Client: What is the target?

Consultant: It is the family C39 peptidase portion of a toxin secretion ABC transporter from Gammaproteobacteria.

Client: Our binder is a 69-residue minibinder, and these are the sequences.

Target: MLKVILQTEITECGLACIGMVASNYGYMSDLTMLRNQFKISSQGANLKQLMDIASKLELAGRALQLDMVDISKLQLPCILHWDLNYFVVLKSVGKKSITVLDPAVGEVKYTRAEFSKHFTGIALELTPTEKFEEKRLRVP

Starting binder: RRRRRPASEAEIERLRQHFLETIEFMKQYAAEHAEDEEEEYPGIRRDFDAETEAKLLRRMEEILDQARQ

Here is the predicted structure of the unmutated complex.
């Protein structure tokens, strides 16, 4: 079940997003578990590092560039690059609003105009590999 | 967009450099996957051409301008 994970430090936004996407596929964790398993620098994790972390959780990543007209084509949930140095989870794209899970505050709904002010055009889709079920079941 | 103190020039430069690194990653990623057969997303660009880079650079400047205000 897709679960909101709140960051305790702004540098943990990407890690929180990975945790939220992983929860959608049944890998239930919290930020403490993820922080202990994956050491991120004081600068935070960039897109490359997030793909590497996801891979270690058996979540295959696809980095995509898209325009707003194509936002509904993304496989959900996915990670969006946001405001040049932040990440959020795209939860849903509705007719009138777009819903994200923001590691700082939780669920937020945006109009397309408001959303477009933050979305850089880069998304990271994460899908479980065939080994993901084995990894998920090893979590205590 | 939350109202906050305008970003300093040092913050603007850190944001710029971070995104430029992200653009470089996207370029390298696209090159490494150039031969992949990805028909799952008609209309979504997976290649990283000059038009794509120009769009991202313009997007970067728009967001930086917002941060200066």
């Amino acid at each position: 079940m897709l679960k909101v994970i709140l960051q305790t430090e702004i540098t943990e936004c990407g890690l929180a997003c990975i945790g939220m996407v992983a929860s959608n596929y049944g890998y239930m964790s919290d930020l403490t578990m993820l922080r202990n398993q994956f050491k991120i620098s004081s600068q935070g994790a960039n897109l490359k590092q997030l793909m590497d972390i996801a891979s270690k959780l058996e979540l295959a990543g696809r980095a995509l560039q898209l325009d707003m007209v194509d936002i509904s084509k993304l496989q959900l949930p996915c990670i969006l690059h946001w405001d040049l140095n932040y990440f959020v989870v795209l939860k849903s794209v509705g007719k009138k609003s777009i819903t994200v899970l923001d590691p700082a505050v939780g669920e937020v709904k945006y109009t397309r105009a408001e959303f477009s002010k933050h979305f850089t055009g880069i998304a990271l889709e994460l899908t479980p590999t065939e080994k993901f079920e084995e990894k998920r079941l090893r979590v205590p | 967009r939350r109202r906050r103190r305008p970003a300093s020039e040092a913050e603007i430069e850190r944001l710029r450099q971070h995104f430029l690194e992200t653009i470089e990653f996207m370029k390298q990623y696209a090159a490494e996957h150039a031969e992949d057969e990805e028909e799952e997303y008609p209309g979504i660009r997976r290649d990283f051409d000059a038009e794509t880079e120009a769009k991202l650079l313009r997007r970067m400047e728009e967001i930086l301008d917002q941060a200066r205000q």

Where does it sit?

Consultant: The binder's two helices cover a largely hydrophobic target surface that includes Leu47, Met51, Ala63, Leu84 and Ile122. The loop between them lies near the target's Arg62, Lys73 and Glu125. Every structure and binding verdict here is computed, not measured. Each round mutates the reference, meaning the best binder so far.

Client: Should p.Gln66Arg be considered a gain-of-binding variant?

Consultant: No, predicted binding is neutral. Near the end of the binder's second helix, Gln66 hydrogen-bonds to the backbone of target Lys117. Arginine keeps that bond and also rests against the lysine, so either donor seems to serve. The starting design remains the reference.

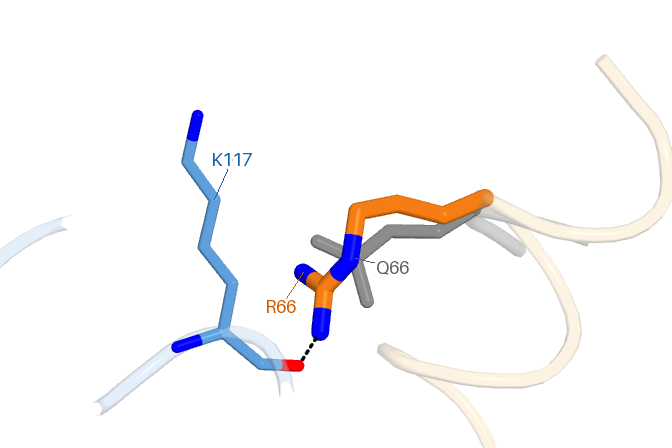
The p.Gln66Arg mutation beside target Lys117, with the old side chain in gray, the new in orange and the target's residues in blue. The close-ups each come from a single predicted structure, whose polar contacts are dashed; the text follows the consensus of the predictions, so the two can differ.

Client: Does p.Glu39Pro confer improved recognition of the target?

Consultant: No, predicted recognition is essentially unaffected, and the mutation is left out. Neither residue holds the target from this loop position. Nearby, binder Tyr41 loses its contacts with target Arg62 and Glu125, which suggests they contribute little.

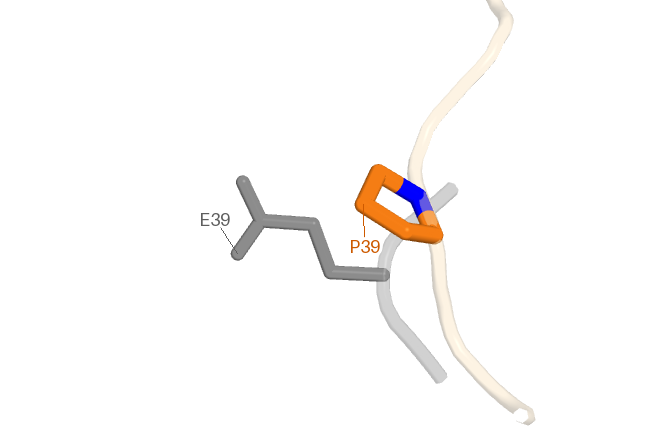
The p.Glu39Pro mutation, with no target residue close enough to draw.

Client: Do p.Arg4Asn, p.Tyr29Asp, p.Thr52Val and p.Ile63Leu together sacrifice binding strength?

Consultant: No, predicted strength improves, and all four enter the reference. Position 4 stays clear of the target. In the first helix, Tyr29 lies against target Met51, Arg62 and Ala63 and bonds to the Ala63 backbone, whereas aspartate only grazes Met51 and Ala63. In the second, Val52 keeps threonine's contact with target Gln65, and Leu63 keeps target Leu84 and Thr120 but lets go of Asp83.

Elsewhere, binder Thr22 reaches target Leu47, binder Met26 reaches target Gln65, and binder Glu37 forms a salt bridge with target Arg62. Removing the bulky ring may let the binder settle differently, but no single mutation can take the credit.

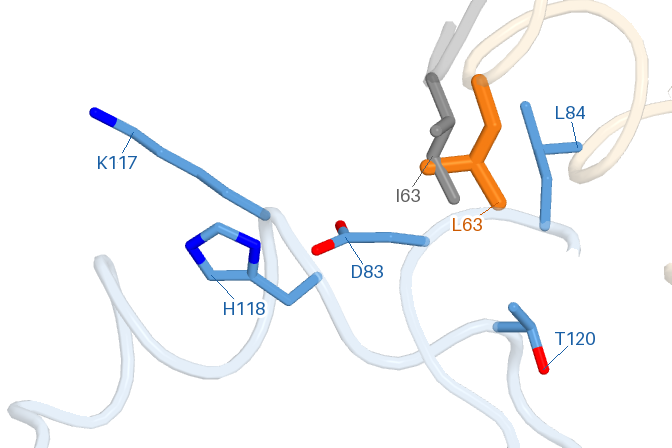
The p.Ile63Leu mutation among target Asp83, Leu84, Lys117, His118 and Thr120.

Client: Would p.Glu37Leu count as a gain-of-binding variant?

Consultant: No, it is predicted to be neutral, so Glu37 stays. Leucine gives up the loop's salt bridge to target Arg62 and finds no other partner. Binder Glu38 takes over the bridge, so neighboring acids can apparently cover for one another.

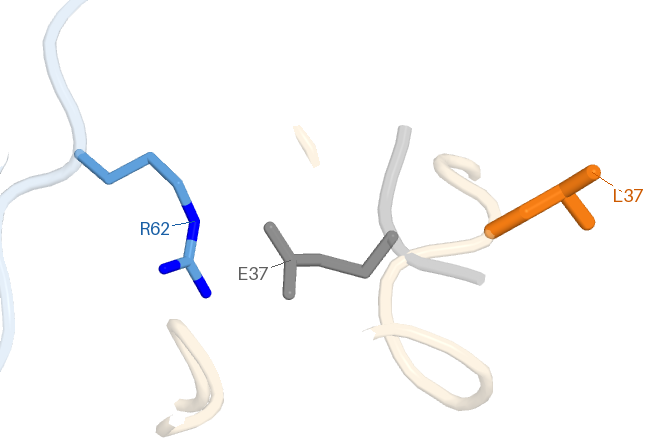
The p.Glu37Leu mutation beside target Arg62.

Client: Do p.Arg2Pro, p.Thr22Met, p.Phe25Leu and p.Arg59Leu improve recognition?

Consultant: No, predicted recognition worsens, and the set is dropped. Proline loses a glancing contact with target His118. In the first helix, Met22 trades target Leu47 for His81 and Ile122, while Leu25 touches target Asn46 and Lys48 but loses phenylalanine's hold on Leu47 and Met51. Leu59 still meets target Thr120, but its side chain cannot replace arginine's hydrogen bonds to the target backbone at Ser116 and Phe119. Either the lost hydrophobic cover or the lost bonds could be responsible.

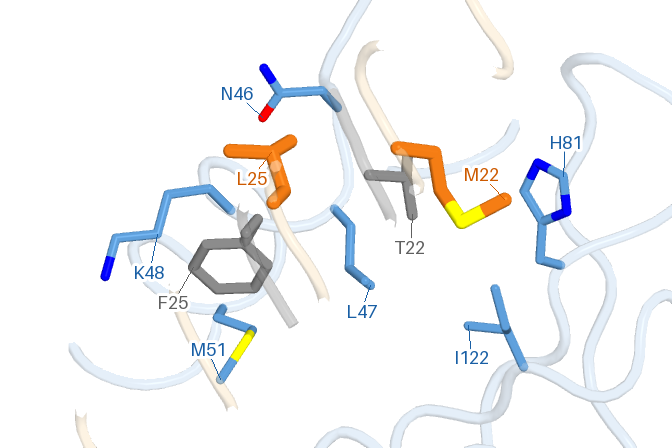
The p.Phe25Leu and p.Thr22Met mutations with target Asn46, Leu47, Lys48, Met51, His81 and Ile122.

Client: Is strength sacrificed by combining p.Met26Leu, p.Glu37Lys, p.Arg46Lys and p.Arg59Asn?

Consultant: Yes, predicted strength falls, so the reference stands. Flexible Met26 spans target Leu47, Ala63, Leu64, Gln65 and Ile122, while branched leucine reaches only Ala63 and Ile122. Lys37 forfeits the bridge to target Arg62, and Lys46 moves from that like-charged residue to target Leu64. Asn59 bonds to the target backbone at Thr120 instead of Ser116 and Phe119. The shorter reach at positions 26 and 59 is a plausible cause, though neither is isolated.

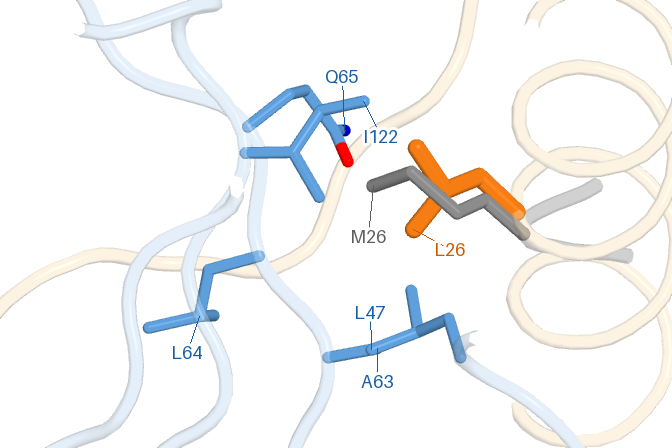
The p.Met26Leu mutation with target Leu47, Ala63, Leu64, Gln65 and Ile122.

Client: Should p.Tyr41Arg be considered a gain-of-binding variant?

Consultant: Yes, it is predicted to gain binding, and it joins the reference. In the loop, tyrosine leans on target Arg62 and hydrogen-bonds to it. Arginine instead forms a salt bridge with target Glu125, lies along target Lys73 and bonds to its backbone. Binder Pro42 and Arg45 also gain backbone hydrogen bonds, to target Lys73 and Gln65 respectively. This better-anchored loop seems to outweigh having a positive charge near target Arg62 and losing binder Glu37's bridge to it.

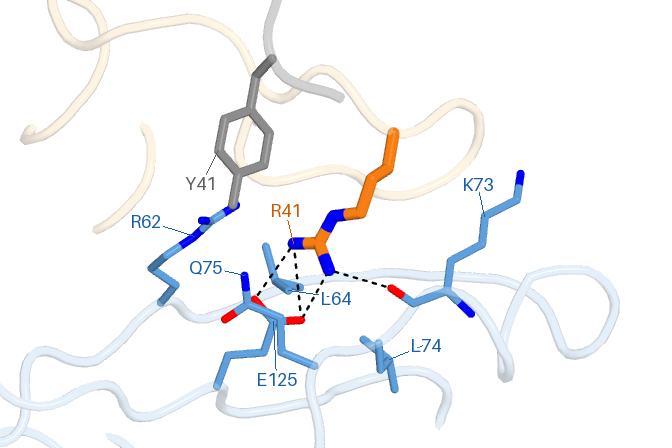
The p.Tyr41Arg mutation, with the old binder laid onto the new pose, among target Arg62, Leu64, Lys73, Leu74, Gln75 and Glu125.

Client: Does p.Leu64Gln confer improved recognition?

Consultant: No, predicted recognition is about the same, and leucine stays. Late in the binder's second helix, both side chains touch target Leu84. That contact apparently does not need a fully hydrophobic residue.

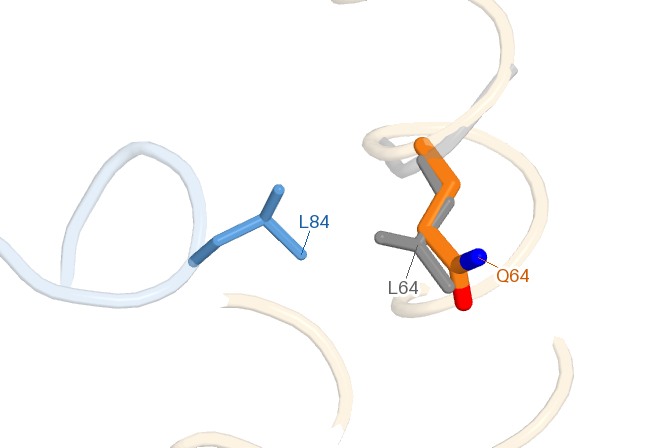
The p.Leu64Gln mutation beside target Leu84.

Client: Do p.Leu15Glu, p.Phe19Leu, p.Phe25Tyr and p.Leu63Val sacrifice strength?

Consultant: Yes, predicted strength drops sharply, and none is kept. Glu15 hydrogen-bonds to target Asn85 but loses leucine's contact with target Leu84. Phe19 nestles among target His81, Leu84, Thr120 and Ile122; leucine keeps only Leu84 and adds a backbone bond to Asn85. Tyr25 retains phenylalanine's partners, and Val63 keeps target Leu84 but loses Thr120. The new polar bonds probably cannot repay so much lost hydrophobic contact, though the blame cannot be divided.

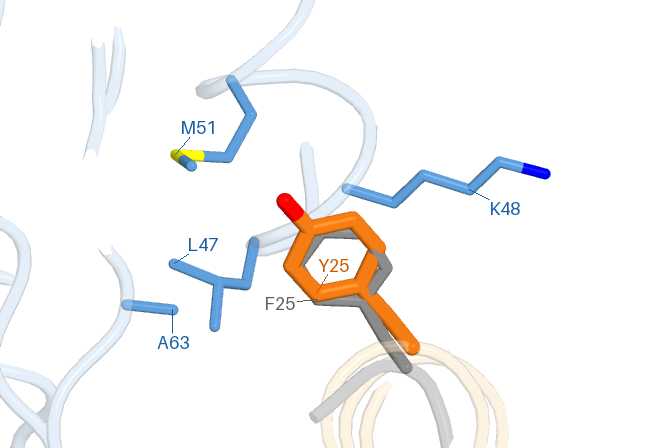
The p.Phe25Tyr mutation with target Leu47, Lys48, Met51 and Ala63.

Client: Do p.Asp29Tyr, p.Ala34Glu, p.Arg41Tyr and p.Arg45Leu make a gain-of-binding variant?

Consultant: No, the predicted loss is large, and the reference holds. Tyr29 regains its original contacts with target Met51, Arg62 and Ala63, while position 34 stays off the target. Tyr41 rests on target Arg62, abandoning Lys73 and Glu125. Leu45 touches target Leu64 but loses the backbone pairing with Gln65. Since arginine alone improves on tyrosine at position 41, that reversal probably accounts for part of the loss.

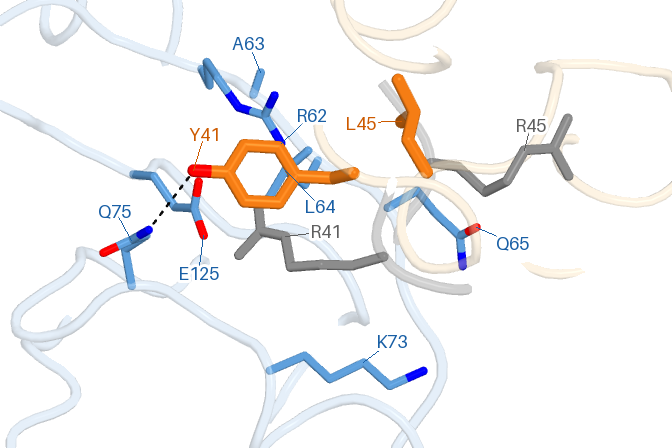
The p.Arg41Tyr and p.Arg45Leu mutations with target Arg62, Ala63, Leu64, Gln65, Lys73, Gln75 and Glu125.

Client: Does p.Leu64Ile improve recognition?

Consultant: No, the predicted effect is negligible, so it is not adopted. Isoleucine meets target Leu84 as leucine and glutamine do, suggesting that this binder position tolerates different shapes as well as polarity.

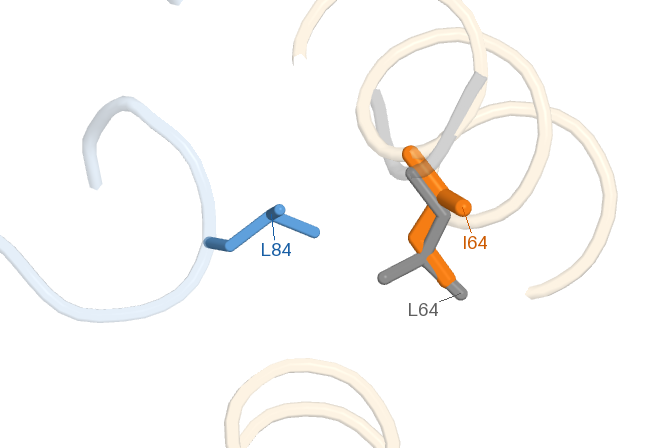
The p.Leu64Ile mutation beside target Leu84.

Client: Does p.Lys55Leu sacrifice binding strength?

Consultant: No, predicted strength is preserved, though without a gain the lysine stays. From the second helix it touches target Gln65 and forms a salt bridge with target Asp67, while leucine merely brushes Gln65. The bridge seems dispensable, perhaps because water competes for both charges.

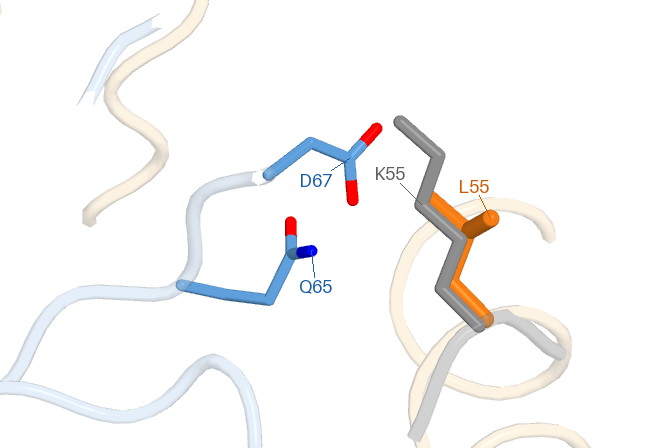
The p.Lys55Leu mutation with target Gln65 and Asp67.

Client: Should p.Pro42His be considered a gain-of-binding variant?

Consultant: No, it is predicted to lose binding and is set aside. Proline's backbone bonds to target Lys73, whereas histidine makes no lasting contact. Binder Arg41 also loses its bond to that lysine's backbone, and binder Arg45 leaves target Gln65. Proline's ring restricts backbone rotation, so it may hold the loop in the shape those bonds need.

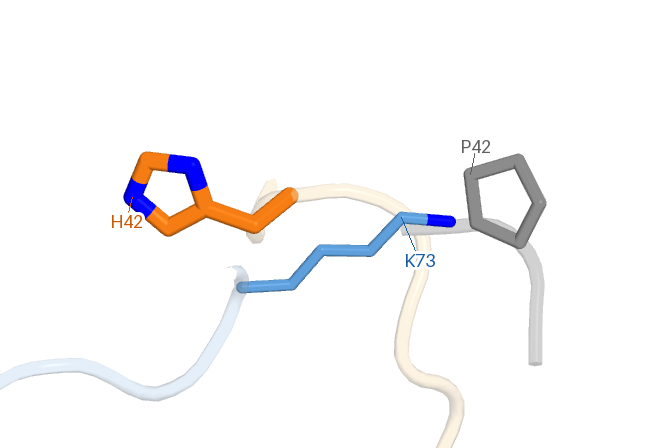
The p.Pro42His mutation, with the old binder laid onto the new pose, beside target Lys73.

Client: Does p.Arg1Asn confer improved recognition?

Consultant: No, predicted recognition is unaffected, and Arg1 remains. At the binder's tip, arginine touches target Ile10. Asparagine loses that contact at no evident cost.

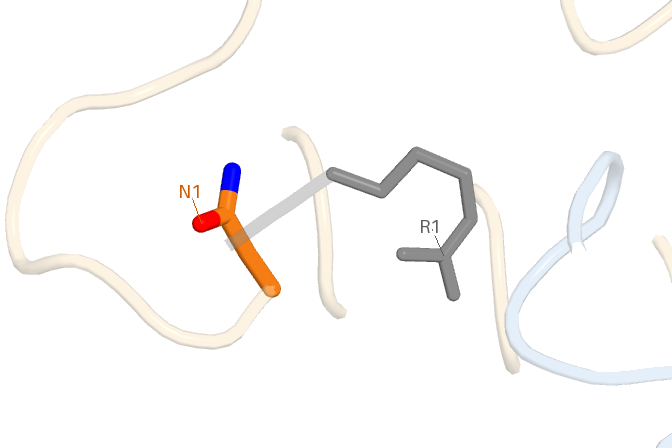
The p.Arg1Asn mutation, with the old binder laid onto the new pose and no target residue close enough to draw.

Client: Does p.Arg1Gln sacrifice strength?

Consultant: No, predicted strength holds level, and the reference is unchanged. Glutamine also loses target Ile10, so the binder's first residue seems to matter little.

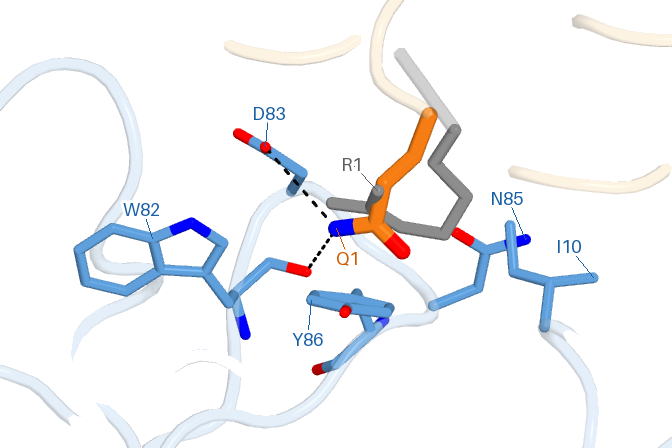
The p.Arg1Gln mutation near target Ile10, Trp82, Asp83, Asn85 and Tyr86.

Client: Do p.Leu15Met, p.Phe25Tyr, p.Met26Gln and p.Pro42Leu together gain binding?

Consultant: No, predicted binding is far weaker, and all are discarded. Met15 keeps target Leu84 but loses Asn85, and Tyr25 again retains the ring's contacts. Gln26 bonds to the backbone of target Ala63 but loses target Gln65 and Ile122. Leu42 only skims the target, without the bond to Lys73, and binder Arg45 again leaves target Gln65. A polar group on a hydrophobic patch and a loosened loop may both contribute.

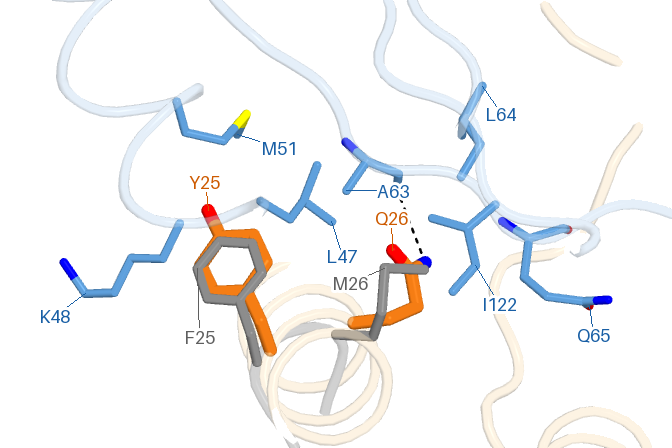
The p.Met26Gln and p.Phe25Tyr mutations with target Leu47, Lys48, Met51, Ala63, Leu64, Gln65 and Ile122.

Client: Does p.Leu63Ser improve recognition?

Consultant: No, predicted recognition is much the same, so leucine stays. Serine loses target Thr120 but still touches Leu84, and it adds a hydrogen bond to the backbone of target Asp83. That trade may come out even, so bulk here looks optional.

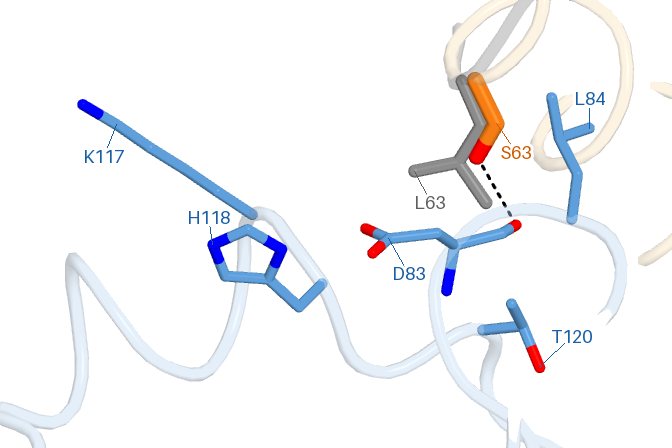
The p.Leu63Ser mutation among target Asp83, Leu84, Lys117, His118 and Thr120.

Client: Does p.Pro42Ser sacrifice binding strength?

Consultant: Yes, predicted strength declines, and proline is retained. Serine replaces the bond to target Lys73 with bonds to target Arg62 and Glu125. However, binder Arg41 loses its Glu125 bridge and its Lys73 bond, and binder Arg45 loses its backbone pairing with target Gln65. As with histidine and leucine, the loop's anchoring is disturbed, which fits a structural role for proline.

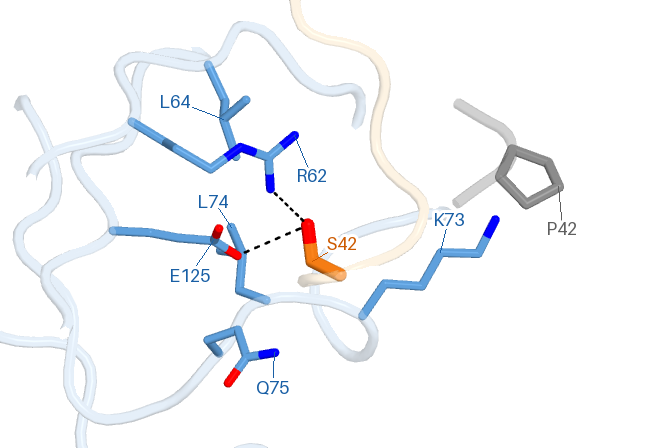
The p.Pro42Ser mutation, with the old binder laid onto the new pose, among target Arg62, Leu64, Lys73, Leu74, Gln75 and Glu125.

Client: Which design is best overall?

Consultant: The one carrying p.Arg4Asn, p.Tyr29Asp, p.Tyr41Arg, p.Thr52Val and p.Ile63Leu. It is predicted to bind far better than the start, and its modelled interface is confident.

Final binder: RRRNRPASEAEIERLRQHFLETIEFMKQDAAEHAEDEEEERPGIRRDFDAEVEAKLLRRMEELLDQARQ

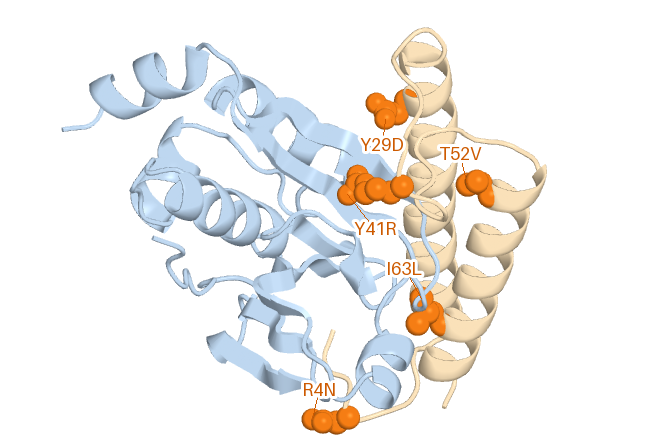
The whole final complex, with the target in pale blue, the binder in pale orange and side chains that differ from the start as orange spheres.

Client: What does this target want from a binder?

Consultant: The predictions favor a hydrophobic face on the binder's first helix: Leu15 against target Leu84, Phe19 among target His81, Thr120 and Ile122, Phe25 over target Leu47 and Met51, and Met26 spanning target Ala63 and Ile122. On the second helix, they favor a long donor, Arg59, reaching the target backbone at Ser116 and Phe119. These positions change only in groups, so their individual importance is inferred.

The clearest evidence concerns the binder's loop. It does best with Arg41 engaging target Glu125 and Lys73, and Pro42 apparently shaping the backbone so that Arg45 pairs with target Gln65. Binder positions 1, 37, 39, 55, 63, 64 and 66 tolerate the single substitutions tried. The predictions argue against replacing Pro42, returning to tyrosine at position 41, or trading the first helix's broad hydrophobic contacts for isolated hydrogen bonds.